The target was the site-specific recombinase XerD from Alphaproteobacteria.

Target sequence: MATLPIDRPVSPLRQRMIDDMTMRAMRSRTQHDYVRHVRAFAAFLRRSPDTATAEDVRRFQLHQREHGVGESVINGSVSALRFLFDVTLERPDLSRRPVLAHRPRSCLTY

Starting minibinder sequence: QDEEDEEDDEDDRRRRRRDRELEYYIYDIIRSALREARRNGRSTARTLREIARGMAAFGPDDAEVLRSYANQ

In silico complex, binder last:
Amino acid sequence: MATLPIDRPVSPLRQRMIDDMTMRAMRSRTQHDYVRHVRAFAAFLRRSPDTATAEDVRRFQLHQREHGVGESVINGSVSALRFLFDVTLERPDLSRRPVLAHRPRSCLTY
Amino acid sequence: QDEEDEEDDEDDRRRRRRDRELEYYIYDIIRSALREARRNGRSTARTLREIARGMAAFGPDDAEVLRSYANQ
């Protein structure tokens, strides 16, 4: 058996976003984080992220909050989506839609 | 001494926790979509295929990963 001839389709959109992040000297770890956030958004959409609308973004963030997603993860998704929409998709009308969650007070008990 | 154990360890813990939380949230997306599909009388198998198609638009096709999420 060949090395699992998984002809993985490399999404043109994902490659474009990675190239954009690389051109801006973003760290490899940050790039991987952004890709993972966009994949979560794509799962929510059930469509390519380039077909997203402002309503889709609103619904995604509502879903995150209703499901108790932590604010650190929410803010990571905001950064990833803003980059995707503003830089890769050239949709500044959408890049302003994601809303940051304020960081909760983190008190480590002594 | 106890006060200094938060610097590097906390950053690593936050990162790992965020990674696990994001993975768990992807699982939640799938579960909530299936729940909604059942409420609306829609096929859960079709819903899973739609989710897989969406995720494939931004990455490798992970059909086995989706099947794992559905089986939890």

Every structure and every effect on binding described here was predicted by computation, not measured.

## Variant 1: the first helix

The model suggested that E6->I + R15->E + L22->T + I26->V left affinity about where it was in the baseline, at this point the starting design. On the binder's first helix, E15 replaced a like-charge pairing with target R29 by a salt bridge. The smaller T22 kept packing on target R36 but lost H37, V26 still rested on target A40, and position 6 had no steady contact either way. Gains and losses may have cancelled, and the baseline was retained.

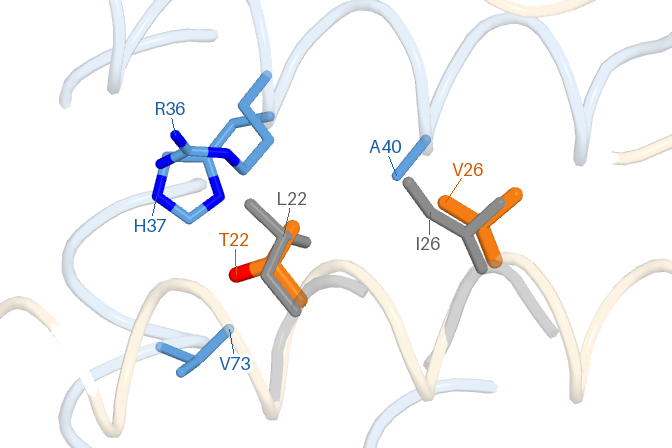
L22->T and I26->V are shown near target R36, H37, A40 and V73, with old side chains in gray, new ones in orange and target residues in blue. Here and below, any dashes link polar atoms that lie close in one sampled model; the discussion ignores those that don't recur across predictions.

## Variant 2: positions 15, 21, 32 and 58

The bottom line on R15->F + E21->D + S32->A + F58->Y was poorer predicted binding. On the binder's second helix, F58 had packed among target L13, R14, M17, V35 and V38. Tyrosine added R39 and P49, but brought a hydroxyl into largely nonpolar surroundings. The shorter D21 lost a hydrogen bond to the backbone of target G70 and only grazed V73, while F15 and A32 changed little in their contacts. Binder D12 gained a salt bridge to target R29, yet the variant was set aside, with no single mutation identifiable as the cause.

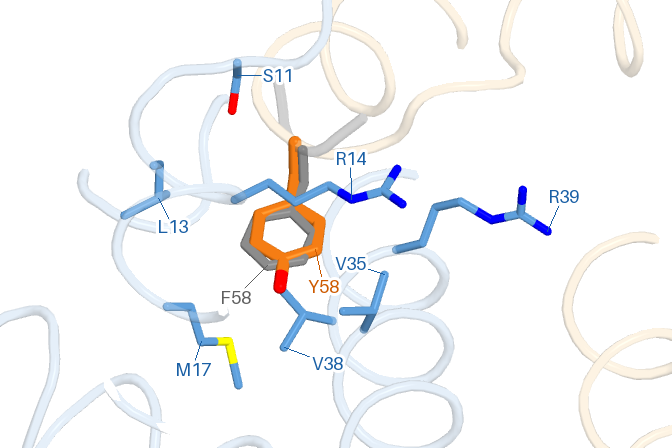
F58->Y is shown among target L13, R14, M17, V35, V38 and R39.

## Variant 3: adjacent positions 32 and 33

S32->A + A33->V seemed, in the prediction, to hurt binding. Both first-helix positions drew closer to the target, A32 packing on its H63 and H67 and V33 on its R46. Elsewhere, however, binder D19 lost its salt bridge to target R36, binder Y25 exchanged target H63 for A40 and V73, and binder R42 approached the like-charged target R46. The new packing may have disturbed the seating of the helix. Neither mutation was kept.

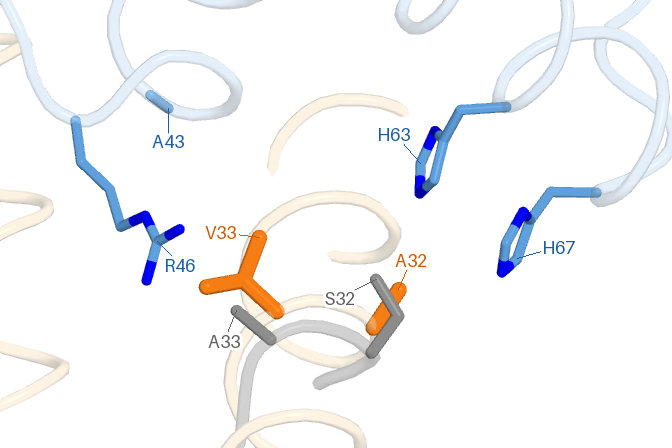
S32->A and A33->V are shown beside target A43, R46, H63 and H67.

## Variant 4: positions 1, 21, 25 and 32

In the Q1->D + E21->A + Y25->H + S32->H variant, predicted recognition of the target was about equal to that of the baseline. Binder Y25 had packed on target F60, H63, Q64 and V69, with hydrogen bonds to H63 and the Q64 backbone. Histidine, a smaller polar ring, held only Q64 and V69 but still hydrogen-bonded to Q64. A21 gave up the bond to target G70, and D1 made no lasting contact. New packing by binder H32 on target H63 and H67, and by binder I29 on H63, may have compensated. The baseline stood.

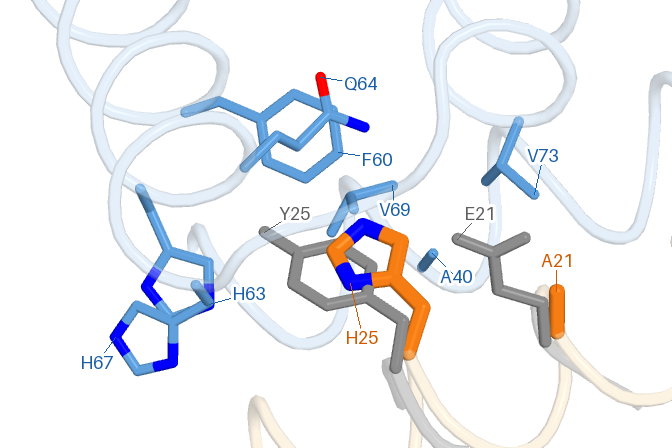
Y25->H and E21->A are shown against target F60, H63, Q64, V69 and V73.

## Variant 5: positions 21 and 25

Against the baseline, E21->G + Y25->S was predicted to lose on binding. Neither new residue kept a steady contact, so the first helix gave up its hold on the target patch running from F60 to V73. Since alanine at 21 had been tolerated alongside a ring at 25, loss of the ring was the more plausible cause, although glycine can also destabilize a helix. The pair was rejected.

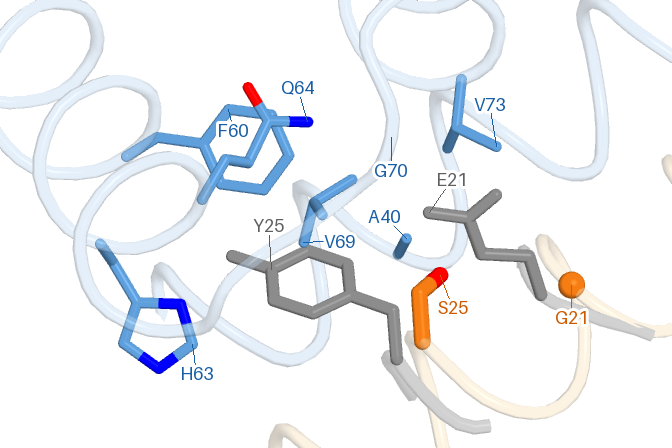
Y25->S and E21->G are shown facing target F60, H63, Q64, V69, G70 and V73.

## Variant 6: positions 18 and 50

Binding was computed for R18->S + E50->Y, which neither clearly helped nor hurt it. Binder R18 had packed on target S72 while lying near the like-charged R29; serine removed that pairing and hydrogen-bonded to S72. On the second helix, Y50 preserved packing on target R46 but could not form the glutamate's salt bridge. Either the effects offset each other or both were small, and the baseline was unchanged.

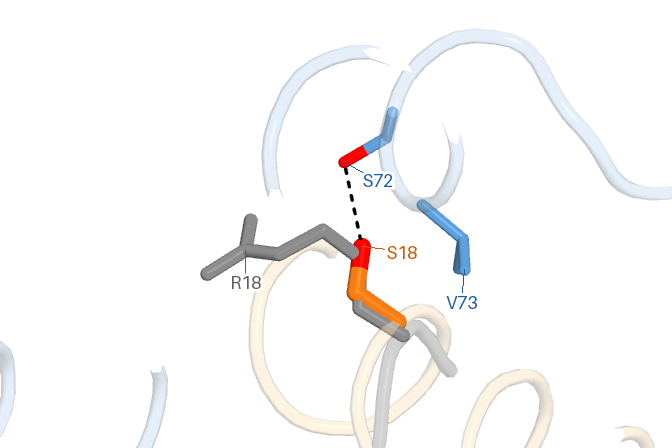
R18->S is shown beside target S72 and V73.

## Variant 7: positions 15 and 56

The model suggested that R15->L + A56->L left affinity essentially as before. L15 packed on target R29 as arginine had, without the positive charge, while L56 on the second helix only brushed target S11, as alanine had. Relieving the repulsion at R29 apparently offered little in this combination, and neither leucine was adopted.

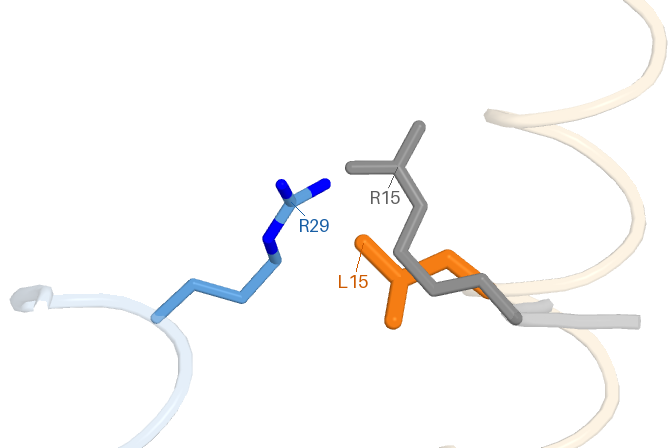
R15->L is shown next to target R29.

## Variant 8: positions 18, 19, 50 and 58

For R18->L + D19->P + E50->K + F58->A, the predicted result was much poorer binding. The binder could not be placed reliably on the target, so any explanation rested on the old contacts. A58 removed the ring that had filled the pocket around target L13 and V38. P19 put a helix breaker where aspartate had paired with target R36, K50 reversed the charge facing target R46, and L18 replaced the arginine at target S72. Several of these could have contributed, and all were discarded.

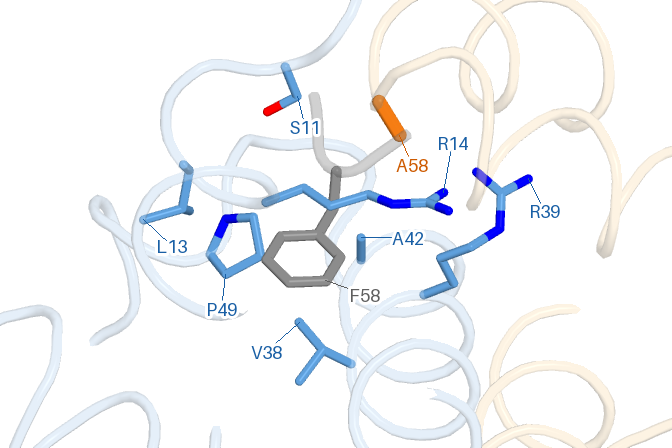
F58->A is shown near target L13, R14, V38 and R39, with the variant laid onto the baseline pose.

## Variant 9: positions 22, 32, 50 and 51

L22->K + S32->P + E50->K + I51->L appeared to harm modelled binding. K22 formed a salt bridge with target D33 but abandoned the leucine's packing on R36 and H37. K50 still lay against target R46, now with a matching charge, and L51 kept R46 but lost A43. P32 touched target H67, though proline may have strained the first helix. The new salt bridge did not appear to repay these changes, and the variant was dropped.

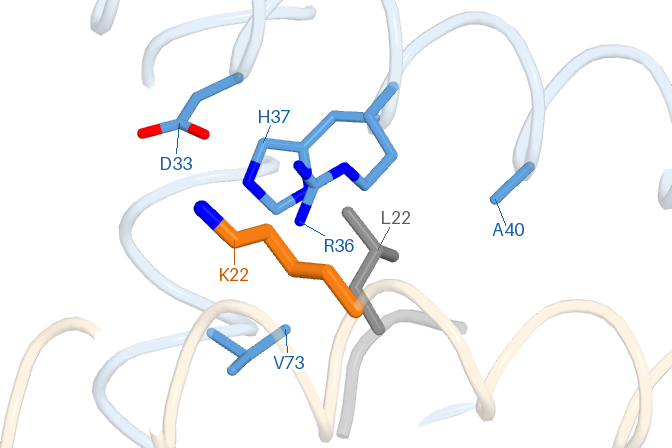
L22->K is shown with target D33, R36, H37, A40 and V73.

## Variant 10: positions 25, 26, 60 and 61

With Y25->F + I26->T + P60->R + D61->E, computed recognition of the target was poorer than in the baseline. F25 retained the tyrosine's packing but, lacking a hydroxyl, lost its hydrogen bonds to target H63 and Q64. T26 scarcely reached target A40. On the third helix, proline had packed on target R8 and R14, whereas R60 only skimmed these like-charged residues, and E61 found no steady partner. The loss may have been spread over several sites. The baseline was kept.

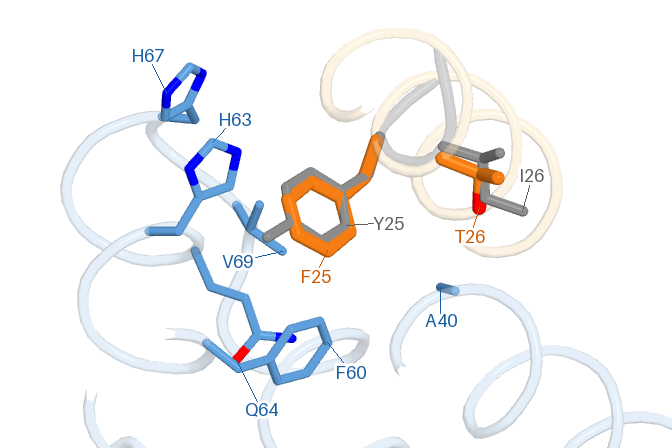
Y25->F and I26->T are shown against target A40, F60, H63, Q64 and V69.

## Variant 11: positions 10 and 18

Against the baseline, E10->M + R18->K likely tied on predicted binding. Binder position 10 had no stable contact before or after. K18 kept the packing on target S72 without the close approach to R29, and binder P60 picked up target V10. Together with the serine variant, this suggested that position 18 did not require arginine. Neither mutation was carried forward.

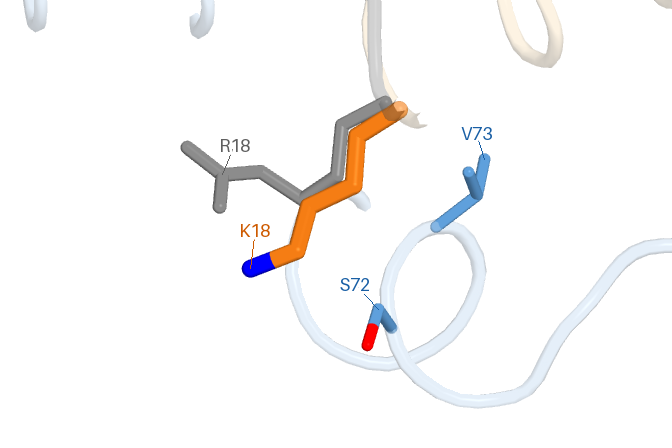
R18->K is shown beside target S72 and V73.

## Variant 12: positions 19, 22, 57 and 60

Binding was modelled for D19->E + L22->F + A57->T + P60->N, which weakened it. Despite keeping its charge, E19 lost the salt bridge to target R36. The bulkier F22 extended its packing to target A40, while binder Y25 lost target H63. T57 preserved the alanine's backbone hydrogen bond to target S11 and its packing on S48, but N60 gave up target R8 and R14. The losses at 19, 25 and 60 offered plausible explanations, and the variant was not retained.

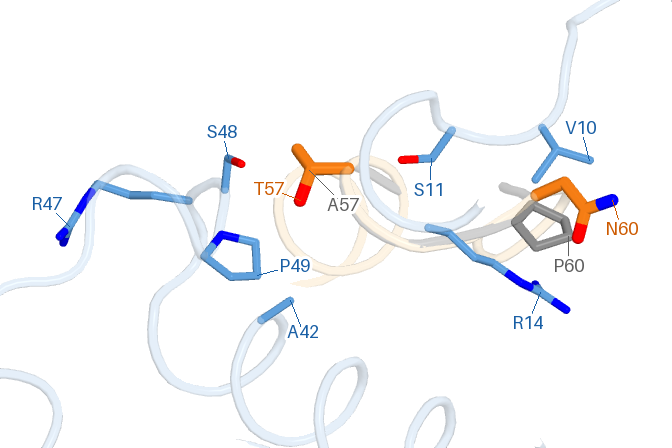
A57->T and P60->N are shown near target V10, S11, R14 and S48.

## Variant 13: positions 3 and 58

The model suggested that E3->D + F58->M raised affinity for the target. M58 kept the packing on target L13, R14, V35 and V38, exchanged M17 for R39, and added a backbone hydrogen bond to R14. A flexible nonpolar chain may have fitted this pocket better than a rigid ring. Because position 3 made no steady contact, methionine was the likelier contributor, though it was not tested alone. Both mutations entered the new baseline.

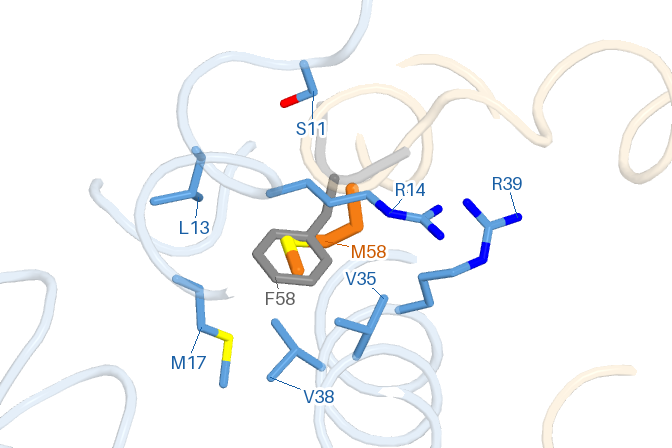
F58->M is shown among target L13, R14, M17, V35, V38 and R39.

## Variant 14: positions 26, 28, 54 and 58

The bottom line on I26->T + D28->S + G54->A + M58->I was little change in predicted binding. I58 stayed in the pocket but lost target V35 and the backbone bond to R14. S28 surrendered the aspartate's hydrogen bond to target H67, while T26 maintained packing on target A40. On the second helix, the methyl of A54 packed on target A42, R46 and R47, which glycine had hardly reached. Binder E36 took over the salt bridge to target R46 from binder E50. These exchanges seemed to balance, so the baseline stood.

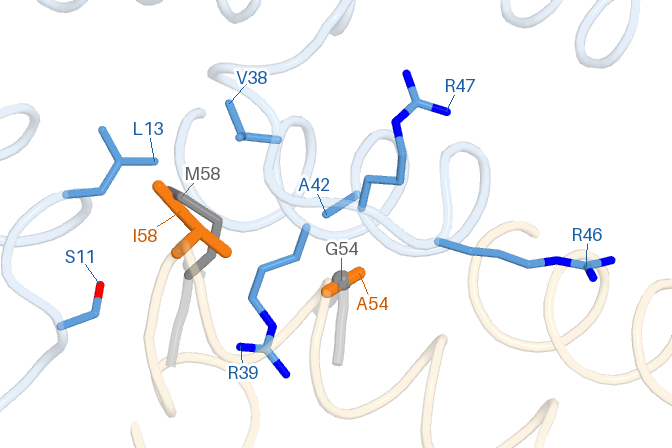
M58->I and G54->A are shown with target L13, V38, R39, A42, R46 and R47.

## Variant 15: positions 18, 21, 25 and 54

R18->T + E21->A + Y25->H + G54->A seemed to matter little for computed binding. H25 again hydrogen-bonded to target Q64, packing on it, V69 and V73 while leaving F60 and H63. T18 and A21 made only glancing contacts. A54 again settled against target A42, R46 and R47, as binder E50 stopped packing on R46. Histidine was thus tolerated at 25 in a second setting, but the baseline was not replaced.

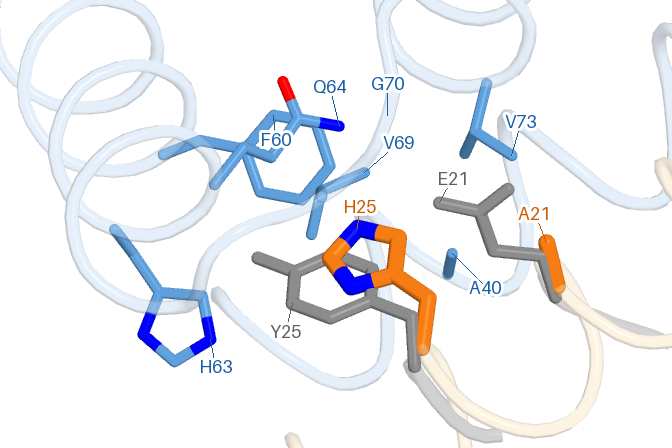
Y25->H and E21->A are shown against target F60, H63, Q64, V69 and V73.

## Variant 16: positions 15, 53, 61 and 62

In the R15->Q + R53->D + D61->E + D62->E variant, predicted recognition improved over the baseline. On the third helix, both aspartates had only grazed target R39 in the current baseline. The longer glutamates formed salt bridges, E61 with target R14 and E62 with R39. Q15 packed on target R29 without repulsion, and D53, though lacking steady contact, made the binder more negative opposite an arginine-rich surface. The backbone bond to target R14 passed from binder M58 to A57.

Better charge matching was a reasonable explanation, but no mutation was isolated, and E61 had earlier formed no bridge alongside binder R60. All four were carried into the new baseline.

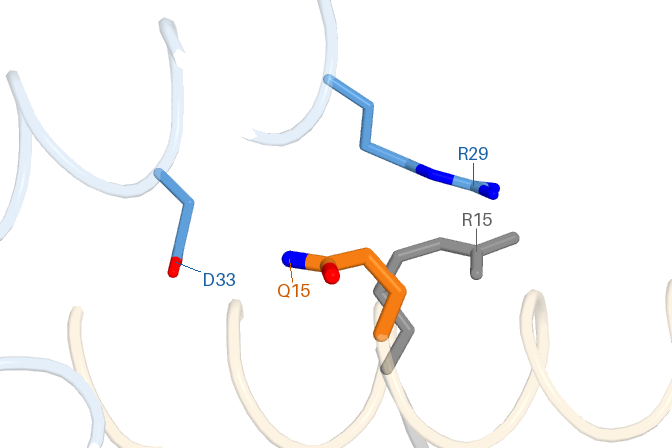
R15->Q is shown near target R29 and D33.

## Variant 17: positions 19, 22, 25 and 51

Against the new baseline, D19->G + L22->N + Y25->M + I51->A was predicted to lose heavily, and the binder shifted on the target. G19 lost the salt bridge to target R36, and N22 kept R36 but not H37 or V73. M25 left the patch around target F60 and H63 for R36 and A40, while A51 barely reached target A43 and R46. Binder Q15, R18 and E21 also lost their packing. Weakening several supports together probably unseated the first helix, and the variant was rejected.

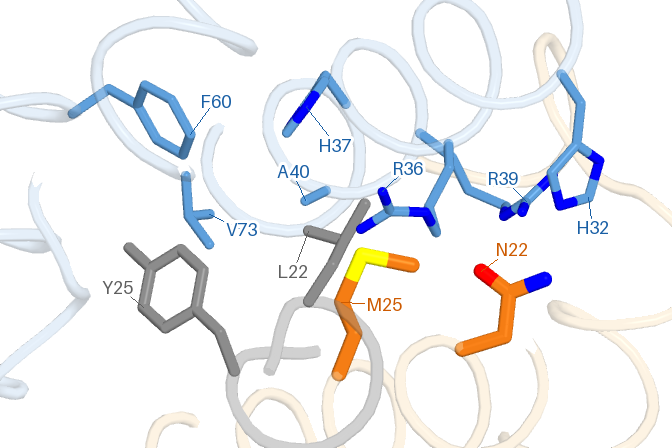
Y25->M and L22->N are shown with target R36, H37, A40, F60 and V73.

## Variant 18: positions 54 and 60

Binding was computed for G54->A + P60->L, which hurt it. Proline had packed on target P9, S11 and R14, whereas leucine made no steady contact. A54 packed as before, and binder E50 lost its hold on target R46. Because A54 had appeared with similar losses in two variants that tied, removal of the proline was the more probable cause. The baseline was retained.

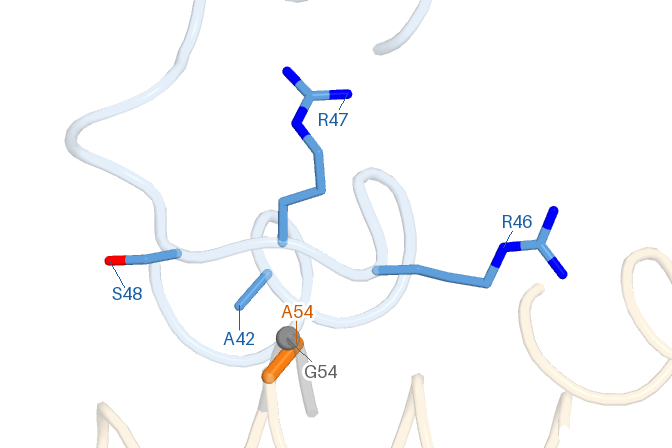
G54->A is shown beside target A42, R46, R47 and S48.

## What the predictions favored

The best design overall was variant 16, which carried E3->D + R15->Q + R53->D + F58->M + D61->E + D62->E. It was predicted to bind better than the starting design, and its interface was modelled with confidence.

Final sequence: QDDEDEEDDEDDRRQRRRDRELEYYIYDIIRSALREARRNGRSTARTLREIADGMAAMGPEEAEVLRSYANQ

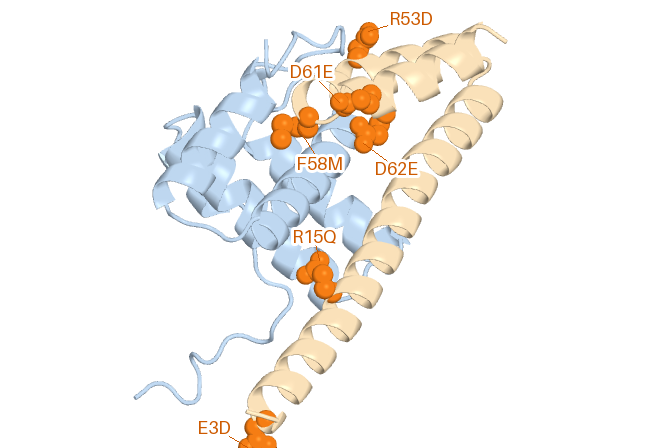
The final complex is shown with the target in pale blue, the binder in pale orange and side chains that differ from the start as orange spheres.

The predictions favored a sizeable nonpolar side chain at binder position 58, in the pocket of target L13, V35 and V38, with methionine preferred and isoleucine tolerated. At 25 they favored a ring able to hydrogen-bond to target H63 or Q64, either tyrosine or histidine. Between these anchors, binder L22, I26, I29, I51 and M55 covered the target surface from R36 to R46. Proline was favored at 60, since every variant replacing it fared worse, though always with other mutations present.

Around this packing, the predictions favored acidic residues facing the target's arginines: binder D19 at R36, E61 at R14 and E62 at R39. The bridge from binder E50 to target R46 appeared more dispensable, and binder positions 15, 18 and 21 accepted varied side chains. The changes to avoid, as judged from combined mutations, were very small residues at 25 or 58, prolines within the first helix, replacement of D19, and positive charges at 50 or 60, opposite an already positive target surface.